Designing a small helical binder for phosphinothricin N-acetyltransferase

Phosphinothricin N-acetyltransferase is a bacterial enzyme that inactivates the herbicide phosphinothricin by acetylating it. Here it is the target for a 70-residue minibinder with two helices.

The target sequence is MNIRNAHLNDAAAITAIYNHFIRDTTITFEEQPLSVDQMGARLQKILDTGFPCLVLEVDHEVIGYAYASPWHVRSAYRFTVESTIYLSPTAVGKGFGLTLYRKLIERLKQQGIKNIMGVIALPNRPSVRLHESLGFNQVGEFHDIGFKFNRHISVGYWQLEIDASMRQRD

The starting binder is MSKEEALEVIAEILFLIQKLNELESEVQNKLSKTKDKKAKSELYKQLDEISDLKQRLNGLKFRYEEAVEQ

The predicted pose of the binder on its target:
């Protein structure tokens, strides 16, 4: 098992992972599969930011990826990111999500990020457990704001505060 | 450090990240034209090193951004 920086040549593997979730789940609200070129363009934009973009490999096969992006375009949010993680369905239940996400968080902490936001389409007990085991706390839920597979879907928001005790004062 | 001085450093860090993005594109293009296994391995190592440098520069940028907010 190896966790490394993503490269543009990972676009095909990342596309295969992501398109499974587009077709078969509510985990992403995208409804149209992406081409490798479309994912490559997204990946290049992520790589250009200087935020970590990581892949998890087993036996030279990319089985997961994780990255951070700005929470919001307004500059006042510059110390807050949204984290994104996807695993191949074949990798579920082996602790790979925890290992990959922990590495992403470590790199964001080293960069000086203060808050990491996880956005979870509900229900998703595995994702909720993963986030909470890493120290995220639920801070909100918007009822029925998504629609996919002919049903309304609620979205929950989990926040990880990095070094919050170091920032607090009397 | 003055706000103006910190903003100038942030601008220089962003310029360096942009130059690394350009270098990354050149290495990626060379990789697409390379068949030799050992040569490809060296290019992947270079891509990984460039990614690490960009991440470190981004971290440095955040330190100066935090100083501006002080």
């Amino acid at each position: 098992m190896n966790i490394r920086n993503a490269h543009l040549n990972d676009a095909a593997a990342i596309t295969a992972i992501y398109n499974h979730f587009i077709r078969d789940t509510t985990i992403t609200f995208e409804e149209q599969p992406l081409s490798v070129d479309q994912m490559g363009a997204r990946l290049q934009k992520i790589l250009d930011t200087g935020f970590p973009c990581l892949v998890l490999e087993v036996d030279h096969e990319v089985i997961g990826y994780a990255y951070a992006s700005p929470w919001h375009v307004r500059s006042a949010y510059r110390f807050t990111v949204e984290s994104t993680i996807y695993l191949s369905p074949t990798a579920v239940g082996k602790g790979f999500g925890l290992t990959l996400y922990r590495k992403l968080i470590e790199r964001l902490k080293q960069q000086g990020i203060k808050n990491i936001m996880g956005v979870i389409a509900l229900p998703n007990r595995p994702s909720v457990r993963l986030h909470e085991s890493l120290g995220f706390n639920q801070v909100g839920e918007f009822h029925d704001i998504g629609f996919k597979f002919n049903r309304h879907i609620s979205v929950g928001y989990w926040q990880l505060e990095i070094d919050a005790s170091m920032r607090q004062r009397d | 450090m003055s706000k103006e001085e910190a903003l100038e450093v942030i601008a220089e860090i962003l310029f360096l990240i942009q130059k690394l993005n350009e270098l990354e594109s050149e290495v990626q293009n060379k990789l697409s034209k390379t068949k030799d296994k050992k040569a490809k391995s060296e290019l992947y190592k270079q891509l990984d090193e460039i990614s690490d440098l960009k991440q470190r520069l981004n971290g440095l940028k955040f330190r100066y951004e935090e100083a501006v907010e002080q």

The site takes in the target's N5 to N9, a stretch running from the helix at Q44 through the loop at G50 to P52, a loop carrying R78 and F79, and the segment from R107 to K114. The binder's second helix runs across this surface, while its first lies beside the target's L8, Q44 and D48.

All structures and binding changes here are computed predictions, not experimental observations. Each variant is built on the best design so far, called the reference, and compared with it. Mutations always refer to the binder.

Does D48E make this a better or a worse binder? The binder's D48, on the second helix, hydrogen bonds to the target's N5 through both backbone and side chain. The prediction is a far worse binder, with no reliable bound structure. Glutamate keeps the charge but adds a carbon, which suggests that reach matters here.

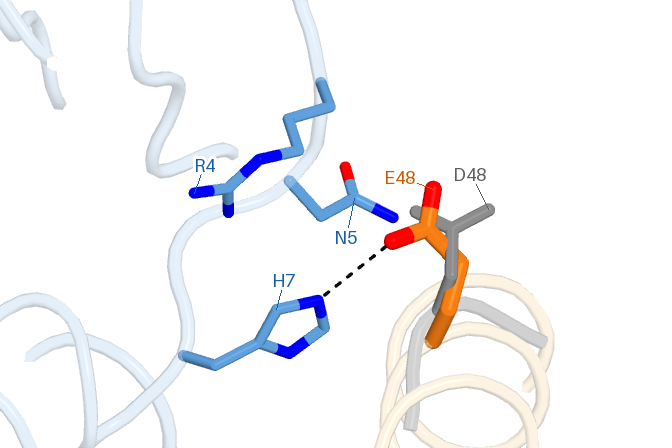
D48E near the target's R4, N5 and H7, with the old side chain in gray, the new one in orange and target residues in blue. In every panel, a dashed line is a polar contact in that particular model; the text counts only contacts that most of the models share.

How does F62I change engagement with the target? Farther along that helix, F62 rests against the target's F51, F79, Q111 and I113. Predicted engagement strengthens, and this variant becomes the reference. Isoleucine gives up F51, keeps the other partners and adds G112, while the binder's R63 gains a hydrogen bond to the backbone of the target's Q110. A smaller, branched hydrophobic group may let the helix settle closer to this loop.

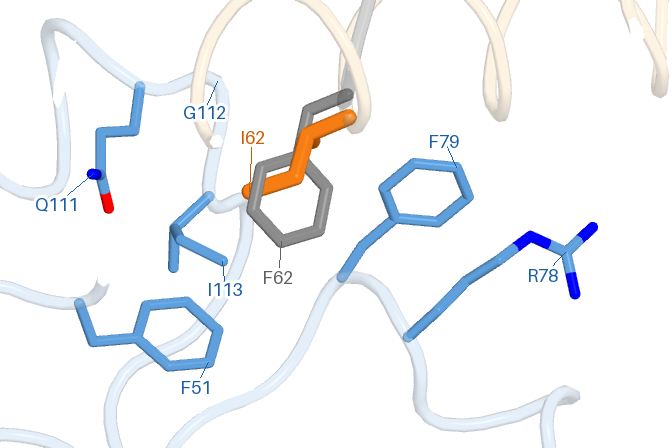
F62I among the target's F51, R78, F79, Q111, G112 and I113.

Is the effect of L47T on affinity positive, negative or null? The binder's L47, on the second helix, lies against the target's H7. The predicted effect is negative. Threonine only grazes H7, and the binder's E24 loses its hydrogen bond to the target's Q44. A short, polar side chain probably covers the histidine ring less well than leucine.

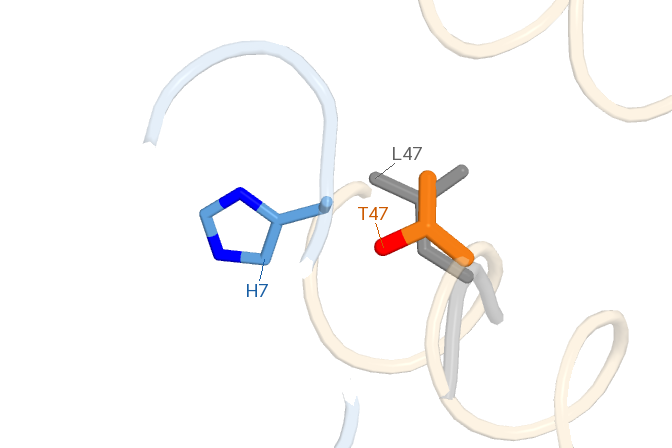
L47T beside the target's H7.

What is the expected outcome of I17L, Y44W and R63I together? On the first helix, I17 brushes the target's D48. On the second, Y44 sits against the target's H7 and hydrogen bonds to N9, and R63 bonds to the Q110 backbone. Binding is expected to diminish. Tryptophan touches H7 and N9 without the hydrogen bond, isoleucine only skims Q111, and leucine finds no steady partner. The binder's E24 also lets go of Q44. Lost polar contacts are a plausible cause, though no single mutation can be blamed.

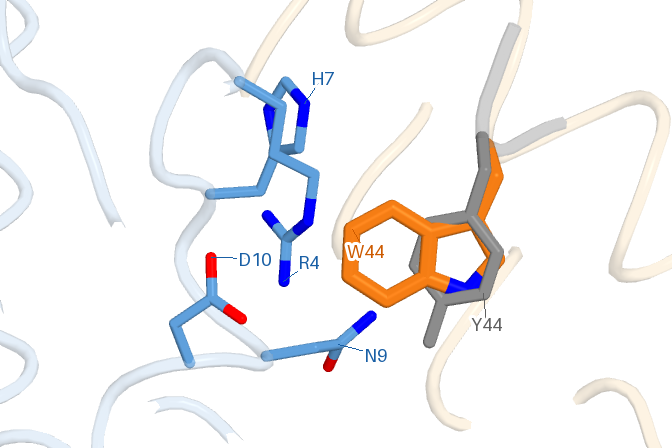
Y44W with the target's R4, H7, N9 and D10.

In which direction do E24D, N58H and G59S push binding? The binder's E24 bonds to the target's Q44, N58 nestles against G50 and bonds to its backbone, and G59 lightly touches Q111. The prediction moves sharply downward, and the model cannot place the binder with confidence. Shortening one hydrogen-bonding side chain and enlarging two residues near target loops could each disturb the fit.

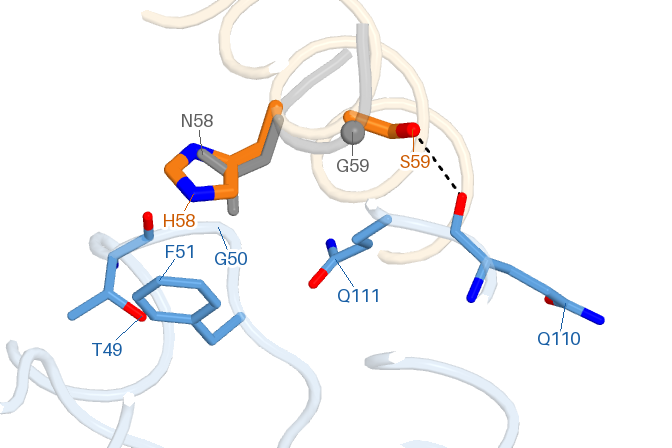
N58H and G59S near the target's T49, G50, F51, Q110 and Q111.

Before D52N goes on an order sheet, does it hurt binding? The binder's D52 hydrogen bonds to the target's N5, though its starting salt bridge to R107 is absent from the current reference. No, the mutation is predicted to be essentially neutral, and the reference stays. Asparagine keeps the N5 bond, although the binder's N58 loses its bond to G50. The charge seems dispensable when a similarly sized polar group takes over.

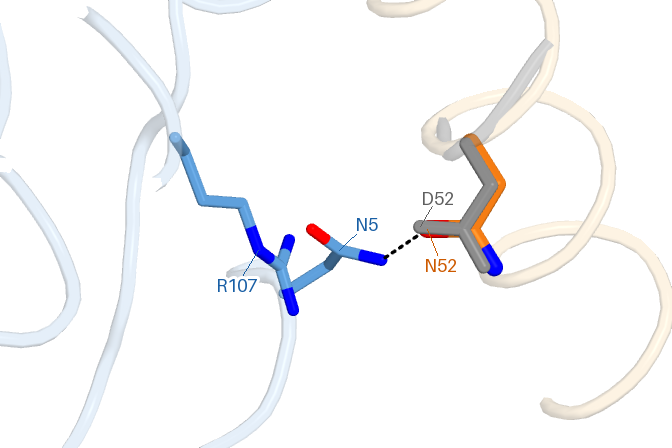
D52N with the target's N5 and R107.

Do Q28E, S51G and R63K give a better or a worse binder? Q28, on the first helix, leans on the target's L8, while S51 meets N5 and R63 bonds to the Q110 backbone. The model predicts a worse binder. Glutamate still reaches L8, but glycine and lysine keep only faint contact with their partners. The binder's D48 gains a bond to the N5 backbone as its N58 loses the one to G50. Glycine both removes packing and tends to destabilize helices, so it is a reasonable suspect, though untested alone.

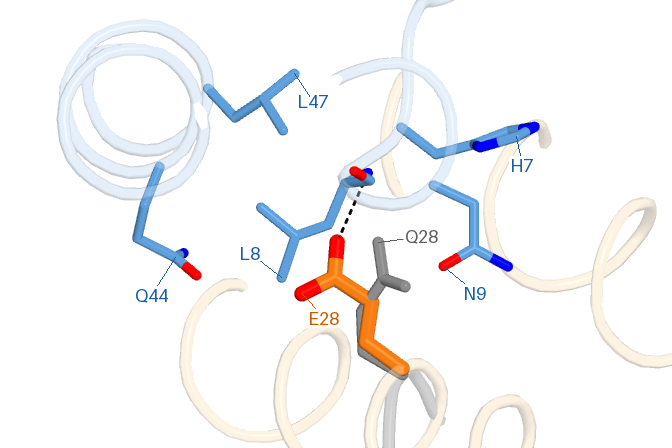
Q28E among the target's H7, L8, N9, Q44 and L47.

How do Q28H, S51D and Q55V change engagement? The binder's Q28 and S51 touch the target's L8 and N5, respectively. Q55, midway along the second helix, hydrogen bonds to N5 and R107, rests on P52 and bonds to Q111 through its own backbone. Predicted engagement weakens greatly, leaving no dependable pose. Valine cannot make glutamine's side-chain hydrogen bonds, and aspartate adds charge between the binder's acidic D48 and D52. Either could contribute, as could the histidine.

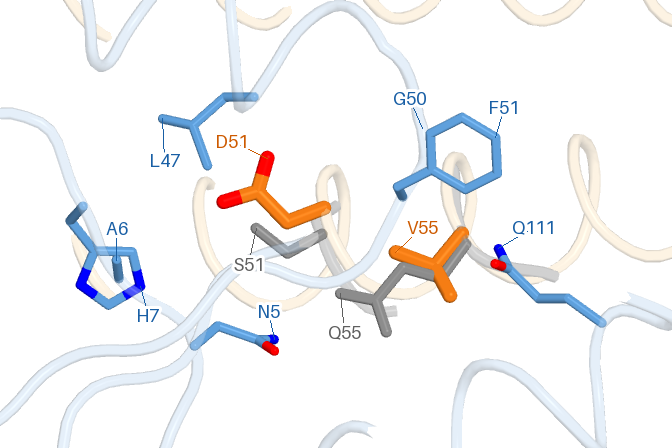
Q55V and S51D near the target's N5, A6, H7, L47, G50, F51 and Q111.

Is the effect of L31I positive, negative or null? L31, on the binder's first helix, makes only glancing contact with the target's N9. The computed effect on affinity is negative. Isoleucine touches N9 just as lightly, and the distant binder residue E69 shifts its packing from the target's R78 to F79. These contacts do not readily explain the loss.

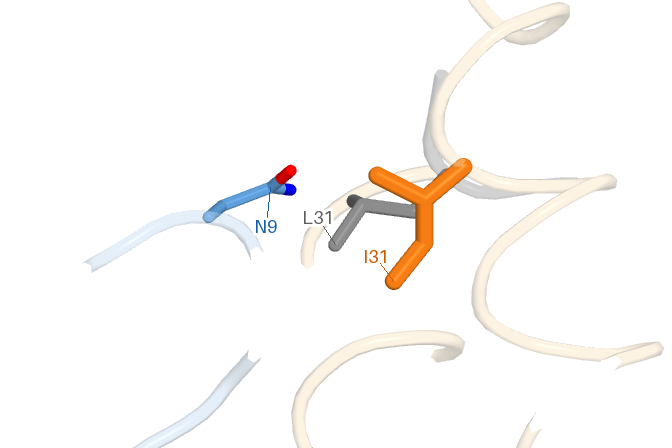
L31I beside the target's N9.

What should we expect from I17F, Q28S and L47V? The binder's I17 grazes the target's D48, Q28 meets L8, and L47 covers H7. The expectation is diminished binding. Phenylalanine spreads over the target's D48, T49 and G50, the smaller residues keep their partners, and the binder's L31 settles onto N9. However, hydrogen bonds disappear from the binder's N21, E24 and Y44 to the target's D48 backbone, Q44 and N9, respectively. The extra packing apparently fails to make up for them.

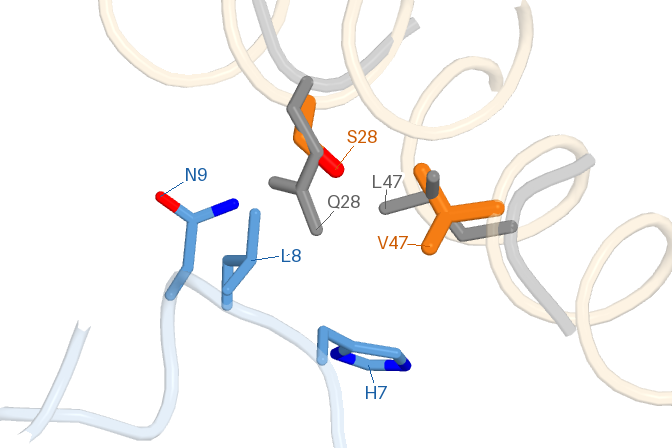
Q28S and L47V with the target's H7, L8 and N9.

Which way do I17F, Q55N and E66R push binding? The binder's I17 is just within reach of the target's D48, and Q55 links N5, P52, R107 and Q111. E66, late in the second helix, lies on F79 and forms a salt bridge with K114. Predicted binding falls steeply. Asparagine keeps the backbone bond to Q111 but trades the other partners for the G50 backbone. Arginine stays on F79 and swaps the salt bridge for a bond to the G112 backbone. Phenylalanine again covers the target's D48 to G50, and the binder's N21 again loses its bond, hinting that the ring displaces it. Any of these losses could matter.

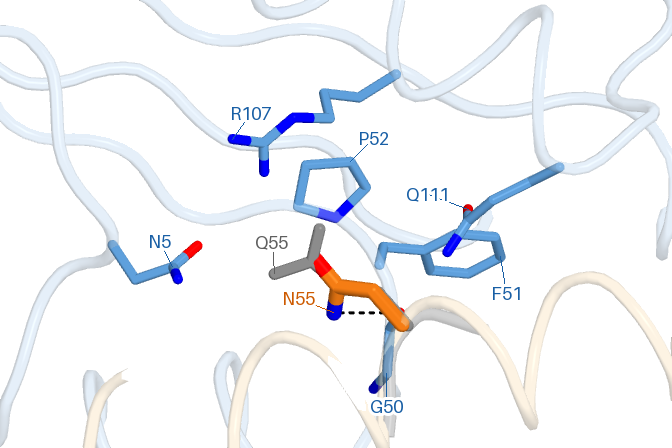
Q55N among the target's N5, G50, F51, P52, R107 and Q111.

Before ordering G59M, should we worry that it hurts binding? The binder's G59, with no side chain, only just meets the target's Q111. Yes, predicted binding suffers badly, and no convincing complex forms. The light contact probably reflects a lack of room where the helix passes the target. That would also fit the earlier variant containing G59S.

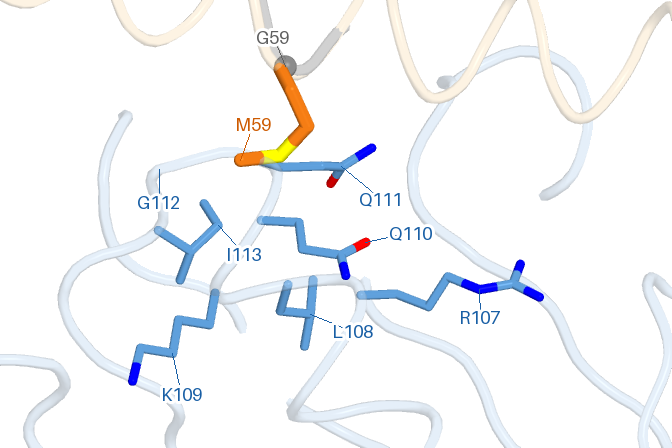
G59M, laid onto the earlier design's pose, beside the target's R107 through I113.

Do Q18E, S25R and L60I make a better or a worse binder? Q18 and S25 are on the first helix and L60 is on the second, and none has a steady contact with the target. The prediction is a better binder, and all three mutations enter the reference. Arginine reaches the target's Q44 and forms a salt bridge with its D48, while the other two remain out of contact. A positive charge suits this spot, where the binder's E24 sits close to that same acidic residue. S25R is the likeliest contributor, but it is not tested alone.

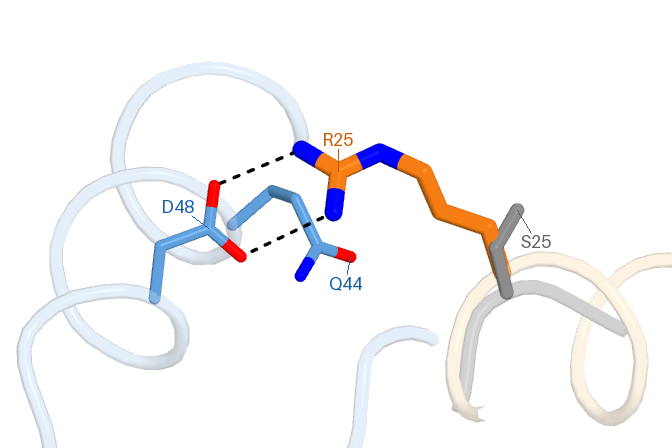
S25R with the target's Q44 and D48.

How does R63K alone change engagement? The binder's R63 donates a hydrogen bond to the backbone of the target's Q110. Predicted engagement is about the same, so arginine stays. Lysine makes the same bond, suggesting that either long, basic side chain can serve. This also hints that the earlier loss with Q28E, S51G and R63K came from the other mutations, although the reference has since changed.

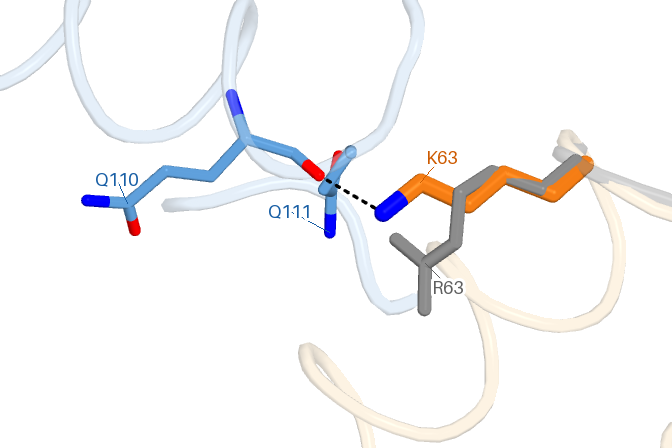
R63K beside the target's Q110 and Q111.

Is the effect of Q55K positive, negative or null? The binder's Q55 hydrogen bonds to the target's N5, R107 and Q111 and lies against P52. The predicted effect on affinity is strongly negative. Lysine retains N5, P52 and Q111, but puts a positive charge beside R107 in place of a hydrogen bond. The binder's N58 also loses its bond to G50. Glutamine probably fits because it is neutral, accepts hydrogen bonds and has enough reach, a combination that lysine, valine and asparagine all lack.

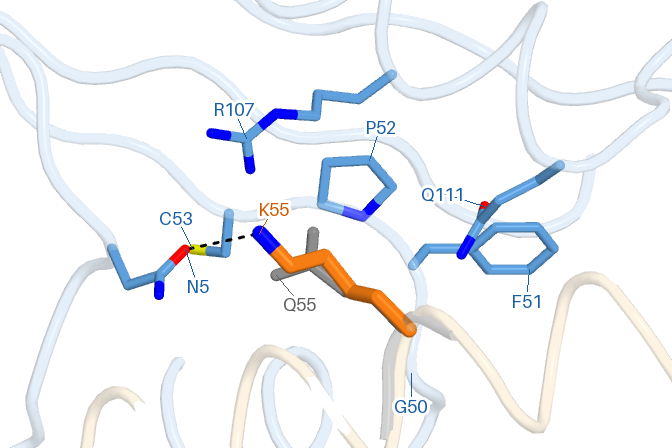
Q55K among the target's N5, G50, F51, P52, C53, R107 and Q111.

What is the expected outcome of D52W, K54Y and I62L? The binder's D52 bonds to the target's N5, K54 bonds to the backbone of the target's L47, and I62 fits against F79 and Q111 to I113. Binding is expected to drop greatly, with no trustworthy pose. Bulky aromatics may crowd these polar sites, and this combination cannot tell us whether leucine alone would work at position 62.

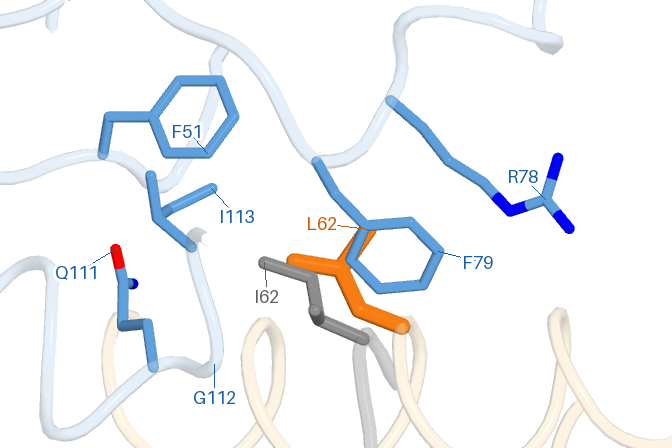
I62L near the target's F51, R78, F79, Q111, G112 and I113.

In which direction do K38V, R63K and E66Y push binding? The binder's K38 has no lasting target contact, R63 bonds to the Q110 backbone, and E66 touches F79 and pairs with K114. Predicted binding stays about level, and the reference is kept. Valine remains out of contact, lysine preserves the Q110 bond, and tyrosine lies against F79 and K114. The binder's D52 also regains its salt bridge with R107. Aromatic packing and that restored pair may offset the lost bridge to K114.

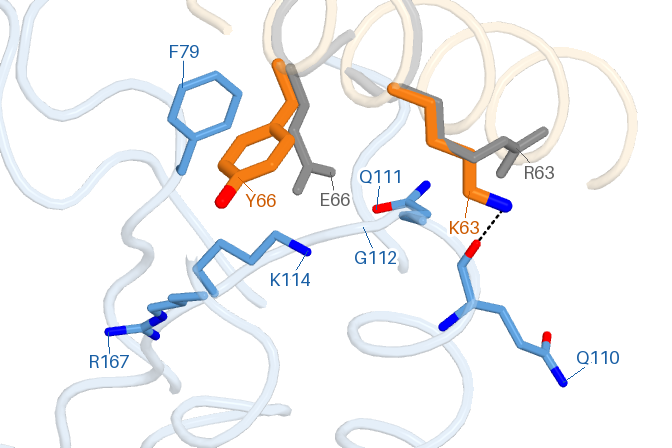
E66Y and R63K with the target's F79, Q110, Q111, G112, K114 and R167.

The best design overall carries F62I together with Q18E, S25R and L60I. It is predicted to bind far better than the start, with a confidently modelled interface.

Its sequence is MSKEEALEVIAEILFLIEKLNELEREVQNKLSKTKDKKAKSELYKQLDEISDLKQRLNGIKIRYEEAVEQ

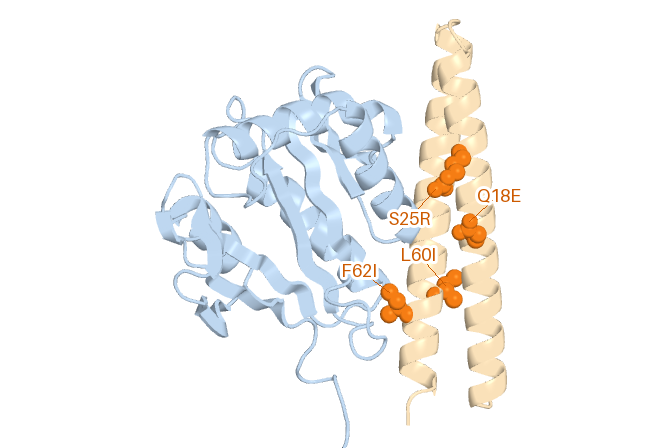
The final complex, with the target in pale blue, the binder in pale orange and side chains that differ from the start as orange spheres.

For this target, the predictions favor a closely fitted polar centre on the binder's second helix: aspartate at 48 and aspartate or asparagine at 52 for the target's N5, glutamine at 55 between N5 and R107, and glycine at 59. K54 and N58 add hydrogen bonds to the target's backbone. On one side, the favored design covers the target's H7 with Y44 and L47. On the other, it has isoleucine at 62 against F79 and I113, arginine or lysine at 63, and acidic residues at 66 and 69 facing K114 and R78, though tyrosine appears tolerable at 66. On the first helix, it keeps the hydrogen bonds of N21 and E24 and offers the target's D48 an arginine at 25.

The predictions argue against a longer acid at 48, a short polar residue at 47, a positive charge at 55 and bulk at 59. They also suggest caution with any added packing that costs existing hydrogen bonds.